# Fitting a helical minibinder to a bacterial DUF86 domain-containing protein

The site on this bacterial DUF86 domain-containing protein posed a problem of mixed chemistry. Its helices displayed nonpolar patches among glutamates, arginines and glutamines, so a binder had to cover the former while leaving the latter with water or a suitable partner.

Target sequence: MTQNDYIQNLANDLDLLEKSLSWLQRSYVICQRFGNREEYSADQFDAIEALTSRYARTSDILIQKIFRSIDKVELEDQGTMLDVVNRADKRGLFESIDEIRGIRDLRNKIAHEYSKEDLERLFEDVMRFTPRIHAIAGSVFAYCSRFGITRKEKA

Starting sequence of the 83-residue minibinder: QKSWTDIVIISLLEMIISLAENGGSRSMIYDLVKQLIKLLAKQAGGDGSSDSEEIEEIVDKLVKSKNEDEILEVLDEILEKRQ

Folding the sequences together gives this model.
């Protein structure tokens, strides 16, 4: 693939990120109204499950897909996930490695935990980390403008 | 027509307002306000337009805010202008 092909792939990934963020934001605002309580209704649990699923999907797009896609545009060896995160750090895409580690740890918990009690603990963590996802996405969008990629309306 | 930066700013505004209205963590609110200020400052530095002056006024209001209520008034103003 050429660098122009990589740039087009990154543009497609950024469009996917925007759509995923929109769904995550919708769930976040809905669930924020529930507060922290000892019991949630069935409808509230459904909304929290949607929230956690959308968090996991968005974090994967951002960290697994987009950080690597930026590496490809810049013609860099991909290496391990640690190498990918270190390059993203040098680009200033997030505030600290600890932030990315926290986001990834929570994503992994969502993939492996399924009980009602697990979901309540995950809810608090997802509400804490979701704003961080938006901030990192903002940095990613700003960084990618250097490749000539900006948001465009779909005609 | 909104840029990606505009979309992120609007999302952060909605999150902060929702946290404040629903008894969310005060420390989280102030942390998000700091992130919002950083994004607004980047936007102000981008092209030196008349929007830059408006953004600088907003950042100054947020920095000078003494309490959560004053922050919320500024955030509501920002949200109304950007919707």
């Amino acid at each position: 693939m050429t660098q122009n092909d990589y740039i087009q792939n990154l543009a497609n990934d950024l469009d996917l990120l925007e759509k995923s963020l929109s769904w995550l934001q919708r769930s976040y605002v809905i669930c924020q109204r529930f507060g922290n309580r000892e019991e949630y209704s069935a409808d509230q649990f459904d909304a929290i499950e949607a929230l956690t699923s959308r968090y996991a999907r968005t974090s994967d797009i951002l960290i697994q897909k987009i950080f690597r896609s930026i590496d490809k545009v810049e013609l860099e060896d991909q290496g391990t996930m640690l190498d990918v995160v270190n390059r993203a750090d040098k680009r200033g895409l997030f505030e600290s490695i600890d932030e990315i580690r926290g986001i990834r740890d929570l994503r992994n918990k969502i993939a492996h935990e399924y009980s009602k009690e697990d979901l309540e603990r995950l809810f608090e963590d997802v509400m804490r980390f979701t704003p961080r996802i938006h901030a990192i996405a903002g940095s990613v969008f700003a960084y990618c403008s250097r490749f000539g990629i900006t948001r465009k309306e779909k005609a | 027509q909104k840029s990606w930066t505009d979309i992120v700013i609007i999302s952060l505004l909605e999150m902060i307002i929702s946290l404040a209205e629903n008894g969310g963590s005060r420390s989280m609110i102030y942390d998000l306000v700091k992130q919002l200020i950083k994004l607004l400052a980047k936007q102000a530095g981008g092209d030196g337009s008349s929007d830059s002056e408006e953004i600088e006024e907003i950042v100054d209001k947020l920095v000078k805010s003494k309490n959560e209520d004053e922050i919320l008034e500024v955030l509501d103003e920002i949200l109304e202008k950007r919707q």

All structures and binding effects described here came from computation, not experiment. Each candidate was made from the running best and compared with it.

## 1. S11L

The first edit placed leucine at binder Ser11, which lay in helix 1 against target Gln25 and made a backbone hydrogen bond to it. The modelled interface was essentially unchanged, and the starting design remained the running best. Leucine kept these contacts and reached target Leu21, but the binder shifted and its Trp4 lost a hydrogen bond to target Glu18. Gain and loss may have cancelled.

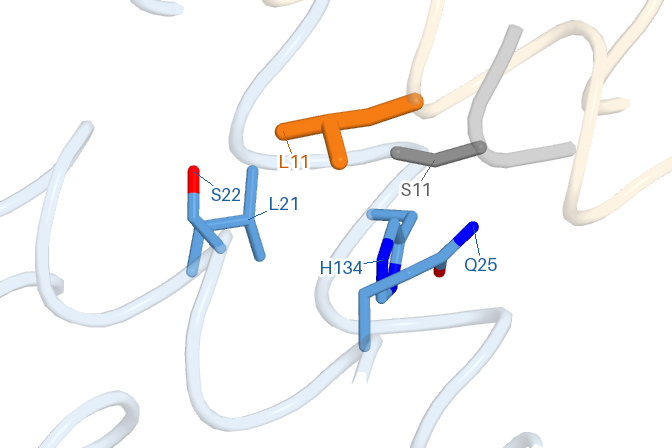
S11L is shown with the old side chain in gray, the new one in orange, and target Leu21, Ser22, Gln25 and His134 in blue. Only one of the repeated predictions is pictured each time, with dashes for its possible hydrogen bonds; some don't hold up in repeat predictions, and the text doesn't count them.

## 2. L32S

In helix 2, binder Leu32 rested on target Pro131 and was changed to serine. The modelled interface improved, and L32S was carried forward. Serine still met the proline, whose partner in binder helix 1 switched from Met15 to Leu12. A smaller side chain probably let the helices settle more comfortably around the rigid ring.

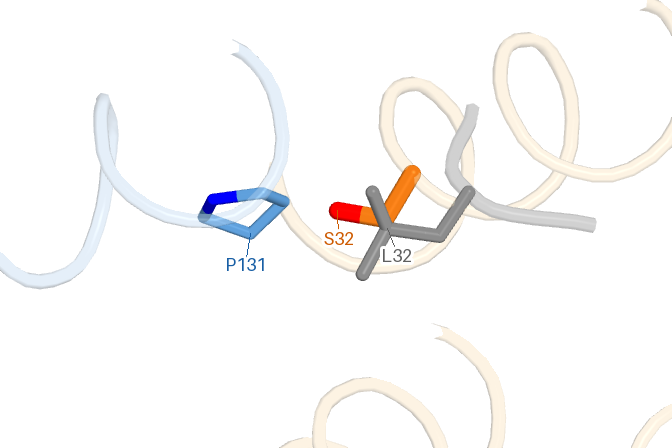
L32S is shown beside target Pro131.

## 3. G24N

Asparagine replaced binder Gly24, a loop residue that only grazed target Gln32. With no appreciable change in the modelled interface, the edit was dropped. The new amide hydrogen-bonded to that glutamine, but perhaps gained little over the bonds both groups could make with water.

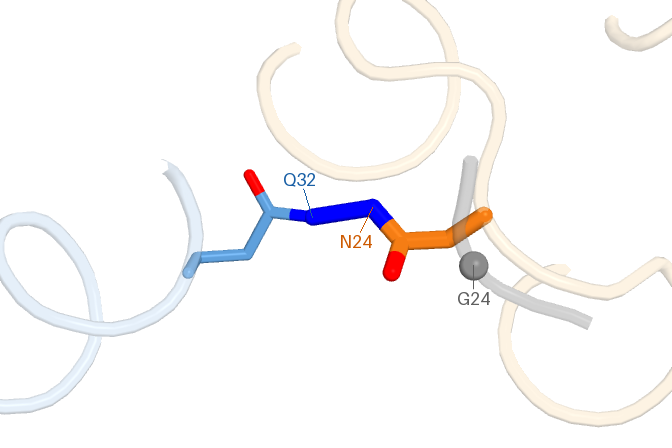
G24N is shown with target Gln32.

## 4. K38F

Binder Lys38, in helix 2, formed a salt bridge with target Glu95 and was exchanged for phenylalanine. This improved the modelled interface, and the candidate became the running best. The ring only brushed target Glu95, Ala135 and Ser139, while binder Met15 gained target Thr130 and Pro131, and binder Glu14 gained target Val29. The benefit may therefore have come from better seating of helix 1, despite the lost salt bridge.

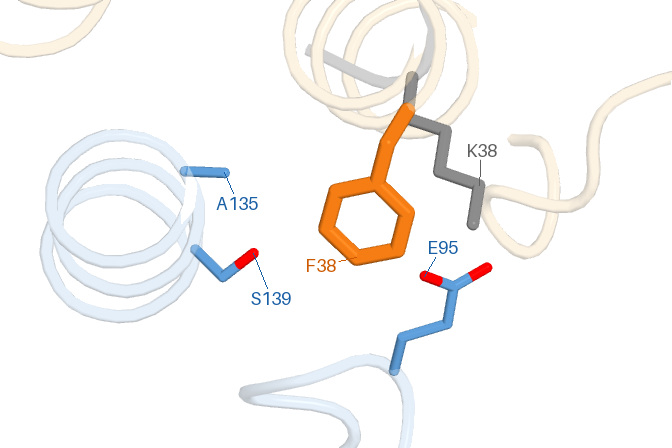
K38F is shown near target Glu95, Ala135 and Ser139.

## 5. E57S

Serine was introduced at binder Glu57, a helix 3 residue without lasting target contact. The modelled interface stayed level, and the edit was not kept. Serine found no partner either, consistent with a position outside the binding face.

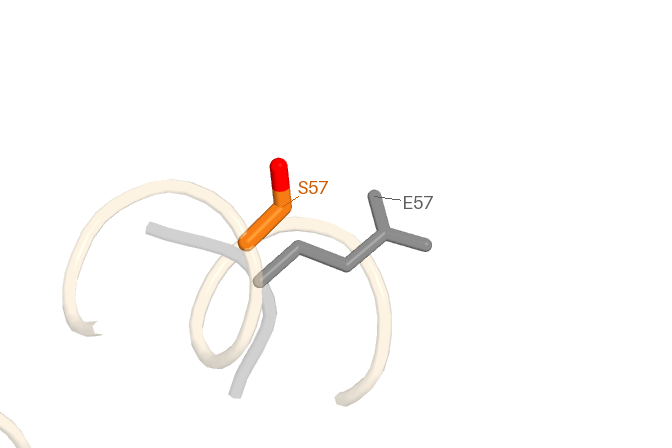
E57S is shown with no target residue near enough to be drawn.

## 6. I7W, S11L and S32L

This candidate enlarged binder Ile7, Ser11 and Ser32, which touched target Arg151, Gln25 and Pro131, respectively. The modelled interface deteriorated sharply, and the edits were discarded. Tryptophan added target Glu18, Leu21, Ser22 and Phe141, yet binder Leu12 left target Pro131 and binder Ser27 lost its hydrogen bond to target Arg128. The combined bulk may have propped other parts of the interface apart.

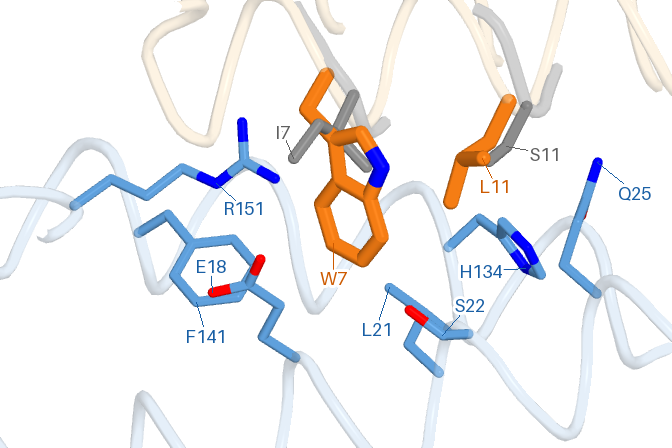
I7W and S11L are shown among target Glu18, Leu21, Gln25, His134, Phe141 and Arg151.

## 7. S27W, S32F and K42N

These edits all fell in binder helix 2, where Ser27 hydrogen-bonded to target Arg128, Ser32 met target Pro131, and Lys42 bonded to the backbone of target Gly92. The modelled interface deteriorated, so the running best stood. Phenylalanine touched target Arg128 and Pro131, and asparagine bonded to target Ser139, but tryptophan had no stable partner. Binder Asp31 also lost its salt bridge to target Arg128, suggesting that nonpolar contact was a poor substitute for this arginine's polar partners.

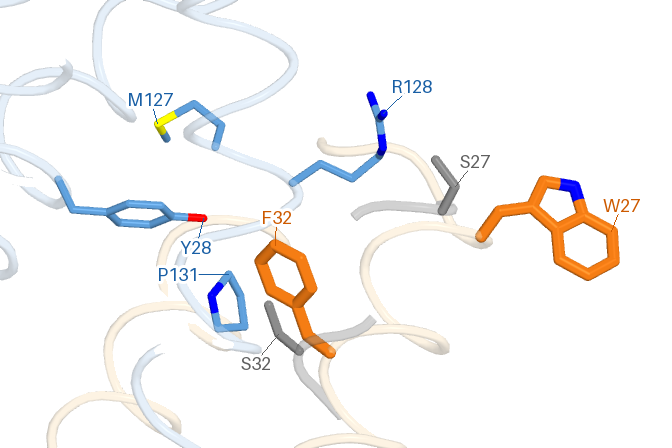
S32F and S27W are shown with target Tyr28, Met127, Arg128 and Pro131.

## 8. W4E, V8L and S11N

Three helix 1 positions changed together. Binder Trp4 lay among target residues including Leu14, Glu18, Phe141 and Arg151, binder Val8 covered target His134, Gly138 and Phe141, and binder Ser11 met target Gln25. The candidate was set aside because the modelled interface deteriorated. Leucine and asparagine preserved their predecessors' contacts. Glutamate formed a salt bridge with target Arg151 but left target Leu14 and sat near the like-charged target Glu18. Repulsion and reduced nonpolar coverage were plausible causes, although neither was isolated.

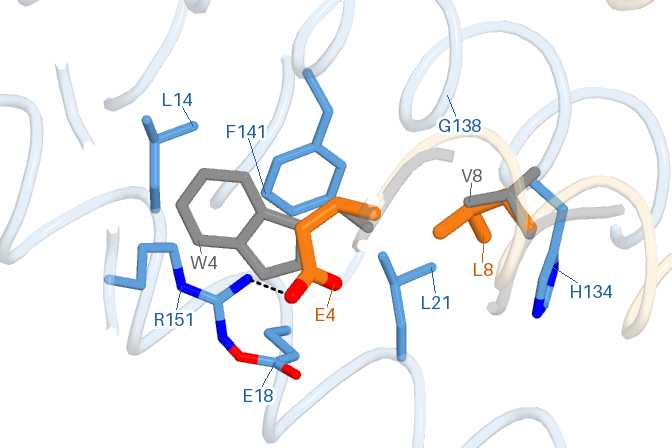
W4E and V8L are shown with target Leu14, Glu18, His134, Gly138, Phe141 and Arg151.

## 9. I7D, S27Y and S32W

Aspartate replaced binder Ile7 beside target Arg151, while aromatic residues replaced binder Ser27 and Ser32, the partners of target Arg128 and Pro131. A large deterioration of the modelled interface followed, and nothing was retained. Aspartate paired with target Arg151 but also approached target Glu18. Tyrosine held no consistent contact, and tryptophan lay against target Arg128 and Pro131. Charge repulsion and crowding could both have contributed.

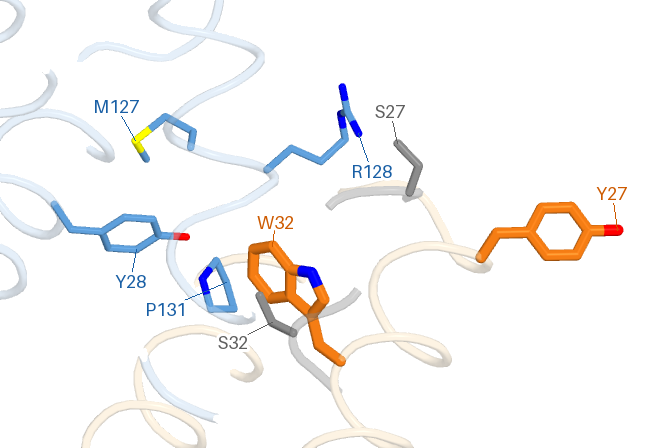
S32W and S27Y are shown beside target Tyr28, Met127, Arg128 and Pro131.

## 10. I7M, M15K and L19M

Binder Met15, nestled among target Gln25, Tyr28, Thr130, Pro131 and His134, became lysine. Methionines replaced binder Ile7 and Leu19, which touched target Arg151 and Gln32. The modelled interface deteriorated severely, and the candidate was rejected. The binder could not be placed reliably, so its new contacts were unknown. Introducing charge into the methionine's niche was one possible cause.

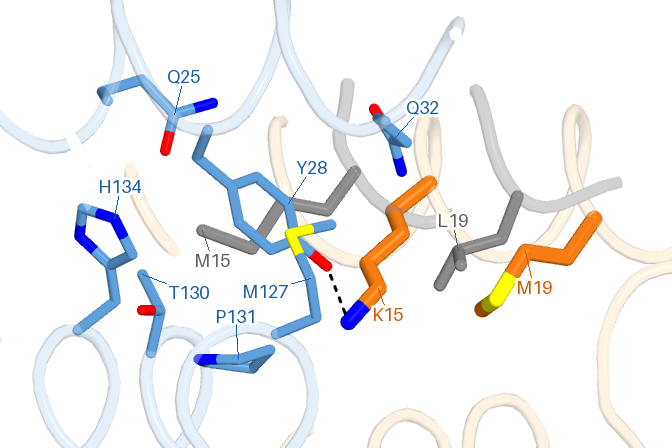
M15K and L19M are shown with target Gln25, Tyr28, Gln32, Thr130, Pro131 and His134.

## 11. S32N, L39M and K42A

Before these helix 2 edits, binder Ser32, Leu39 and Lys42 contacted target Pro131, Gly138 and the Gly92 backbone, respectively. The modelled interface deteriorated greatly, leaving the running best in place. Asparagine and methionine kept the old partners, but alanine lost the hydrogen bond, and the bond from binder Ser27 to target Arg128 also disappeared. Helix 2 may have loosened at both ends, though no single edit could be blamed.

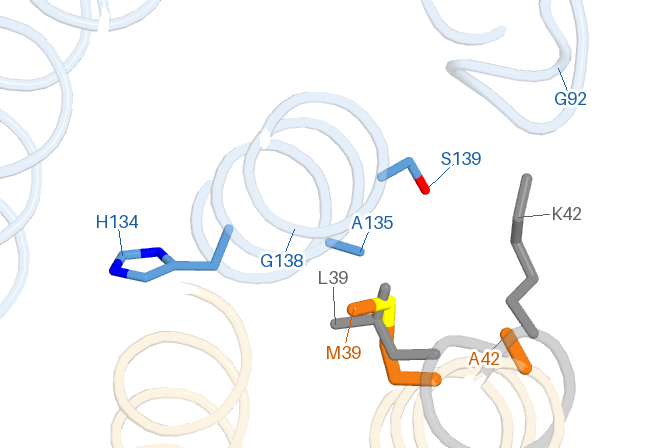
L39M and K42A are shown near target Gly92, Ala135, Gly138 and Ser139.

## 12. V8Y, S11Q and L39Y

Tyrosines replaced binder Val8 and Leu39, which both touched target Gly138, and glutamine replaced binder Ser11 beside target Gln25. The modelled interface deteriorated steeply, and the edits were abandoned. No dependable arrangement of the complex emerged. Because glycine lets a neighbouring helix approach closely, two large rings may not have fitted there.

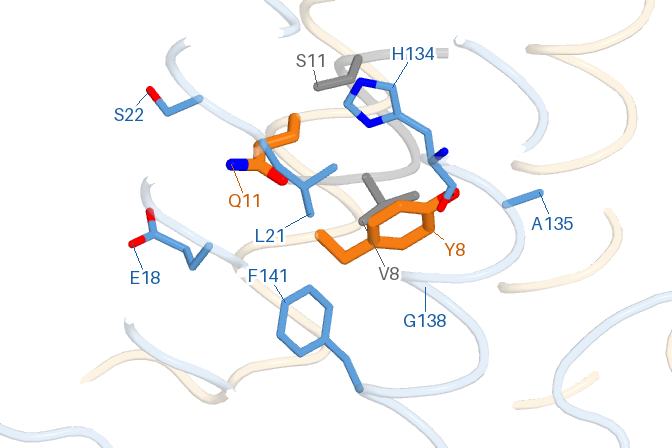
V8Y and S11Q are shown with target Glu18, Leu21, His134, Gly138 and Phe141.

## 13. M15V

Valine alone replaced binder Met15, which spanned target Gln25 and Tyr28 on one side and target Thr130, Pro131 and His134 on the other. The modelled interface deteriorated drastically, so methionine stayed. Of those partners, valine retained only Tyr28. Its short, branched side chain apparently could not bridge the site.

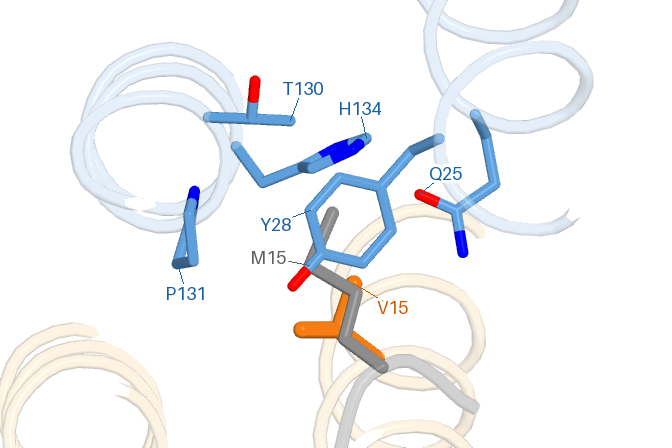
M15V is shown among target Gln25, Tyr28, Thr130, Pro131 and His134.

## 14. M15N

The same binder methionine, between target Tyr28 and His134, was next changed to asparagine. The modelled interface deteriorated, and this edit was also dropped. Asparagine touched target Tyr28 and hydrogen-bonded to target Gln25. That bond may explain why it fared less poorly than valine, although it too missed target Thr130, Pro131 and His134.

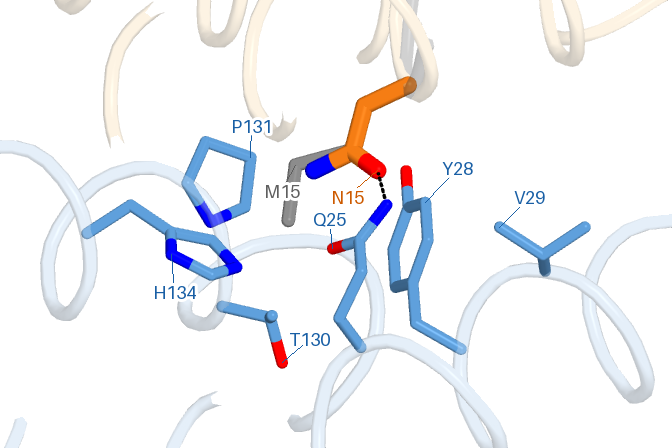
M15N is shown with target Gln25, Tyr28, Val29, Thr130, Pro131 and His134.

## 15. S11V, E14P and M15I

This candidate altered binder Ser11, Glu14 and Met15, all helix 1 partners of target Gln25. The deterioration of the modelled interface was large, and the running best was kept. The binder's position was too uncertain to assign contacts. Proline could have disrupted the helix, and isoleucine may have shared valine's lack of reach.

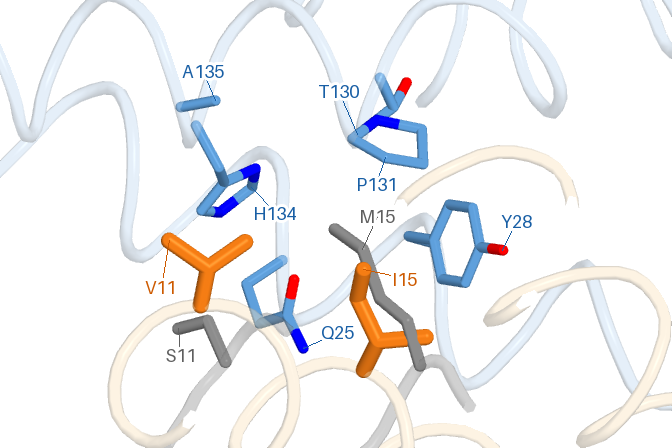
M15I and S11V are overlaid on the earlier design's pose, with target Gln25, Tyr28, Pro131 and His134.

## 16. Q1H

Histidine replaced binder Gln1, which lay at the chain's start against target Glu153. The modelled interface held steady, and the edit was not adopted. Histidine kept that contact and added target Arg151, including a hydrogen bond to its backbone. Such contacts may be worth little at a flexible terminus.

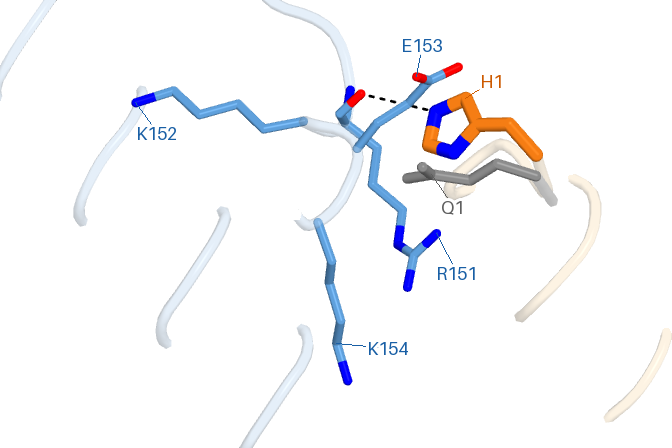
Q1H is shown beside target Arg151, Lys152, Glu153 and Lys154.

## 17. W4Y, L39V and S49K

Tyrosine replaced binder Trp4, which covered the patch around target Leu14 and Phe141 and hydrogen-bonded to target Glu18. Valine replaced binder Leu39 at target Gly138, and lysine replaced binder Ser49, a loop residue without a regular target partner. The modelled interface improved, and all three edits were kept. Tyrosine preserved most of the ring contacts without the hydrogen bond, valine met target Ala135, and lysine remained unengaged. Binder Phe38 now rested on target Ser139. Slightly smaller side chains may have allowed a closer fit, but the individual contributions could not be separated.

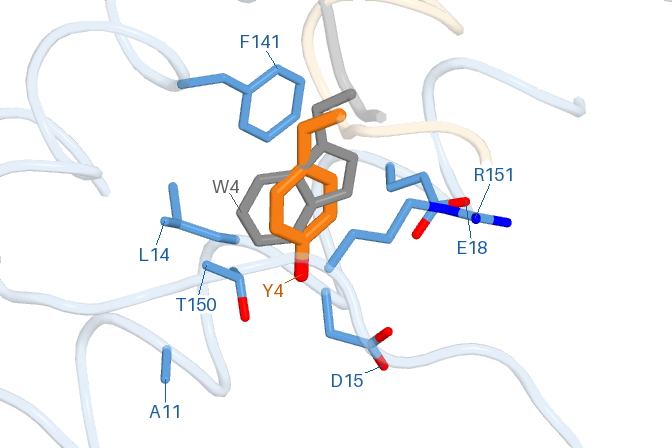
W4Y is shown with target Leu14, Glu18, Phe141, Thr150 and Arg151.

## What the predictions favored

Candidate 17 was the best overall. It carried W4Y, L32S, K38F, L39V and S49K, and its confidently modelled interface was greatly improved over the start.

Final sequence: QKSYTDIVIISLLEMIISLAENGGSRSMIYDSVKQLIFVLAKQAGGDGKSDSEEIEEIVDKLVKSKNEDEILEVLDEILEKRQ

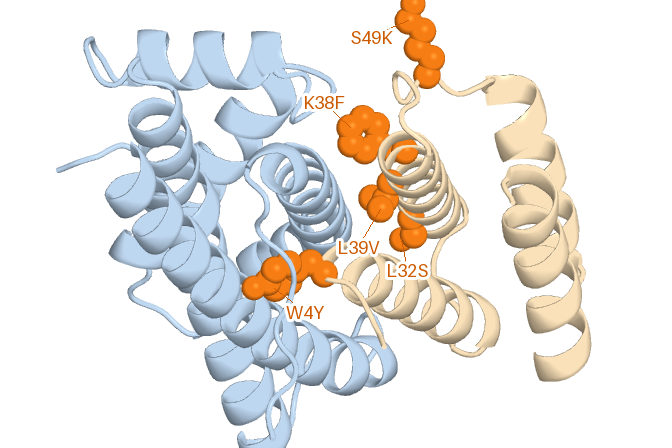
The final complex is shown with the target in pale blue, the binder in pale orange, and side chains that differ from the start as orange spheres.

In binder helix 1, the predictions most clearly favored a long, flexible, nonpolar side chain at position 15, where methionine reached from target Tyr28 to Pro131 and His134. Evidence from combined edits also pointed to an aromatic ring at position 4, against target Leu14 and Phe141, and to modest aliphatic residues at positions 7 and 8.

In helix 2, they favored a small serine at position 32 against target Pro131, and phenylalanine over lysine at position 38, with valine accommodated at 39. Polar links flanked these contacts, from binder Ser27 and Asp31 to target Arg128 and from binder Lys42 to the backbone of target Gly92.

The predictions argued against shortening binder Met15. Less directly, they disfavored acidic residues near target Glu18, bulky additions facing target Pro131 or Gly138, proline within helix 1, and removal of the flanking polar links. Extra hydrogen bonds from the binder's loop at position 24 or its terminus brought no clear predicted benefit.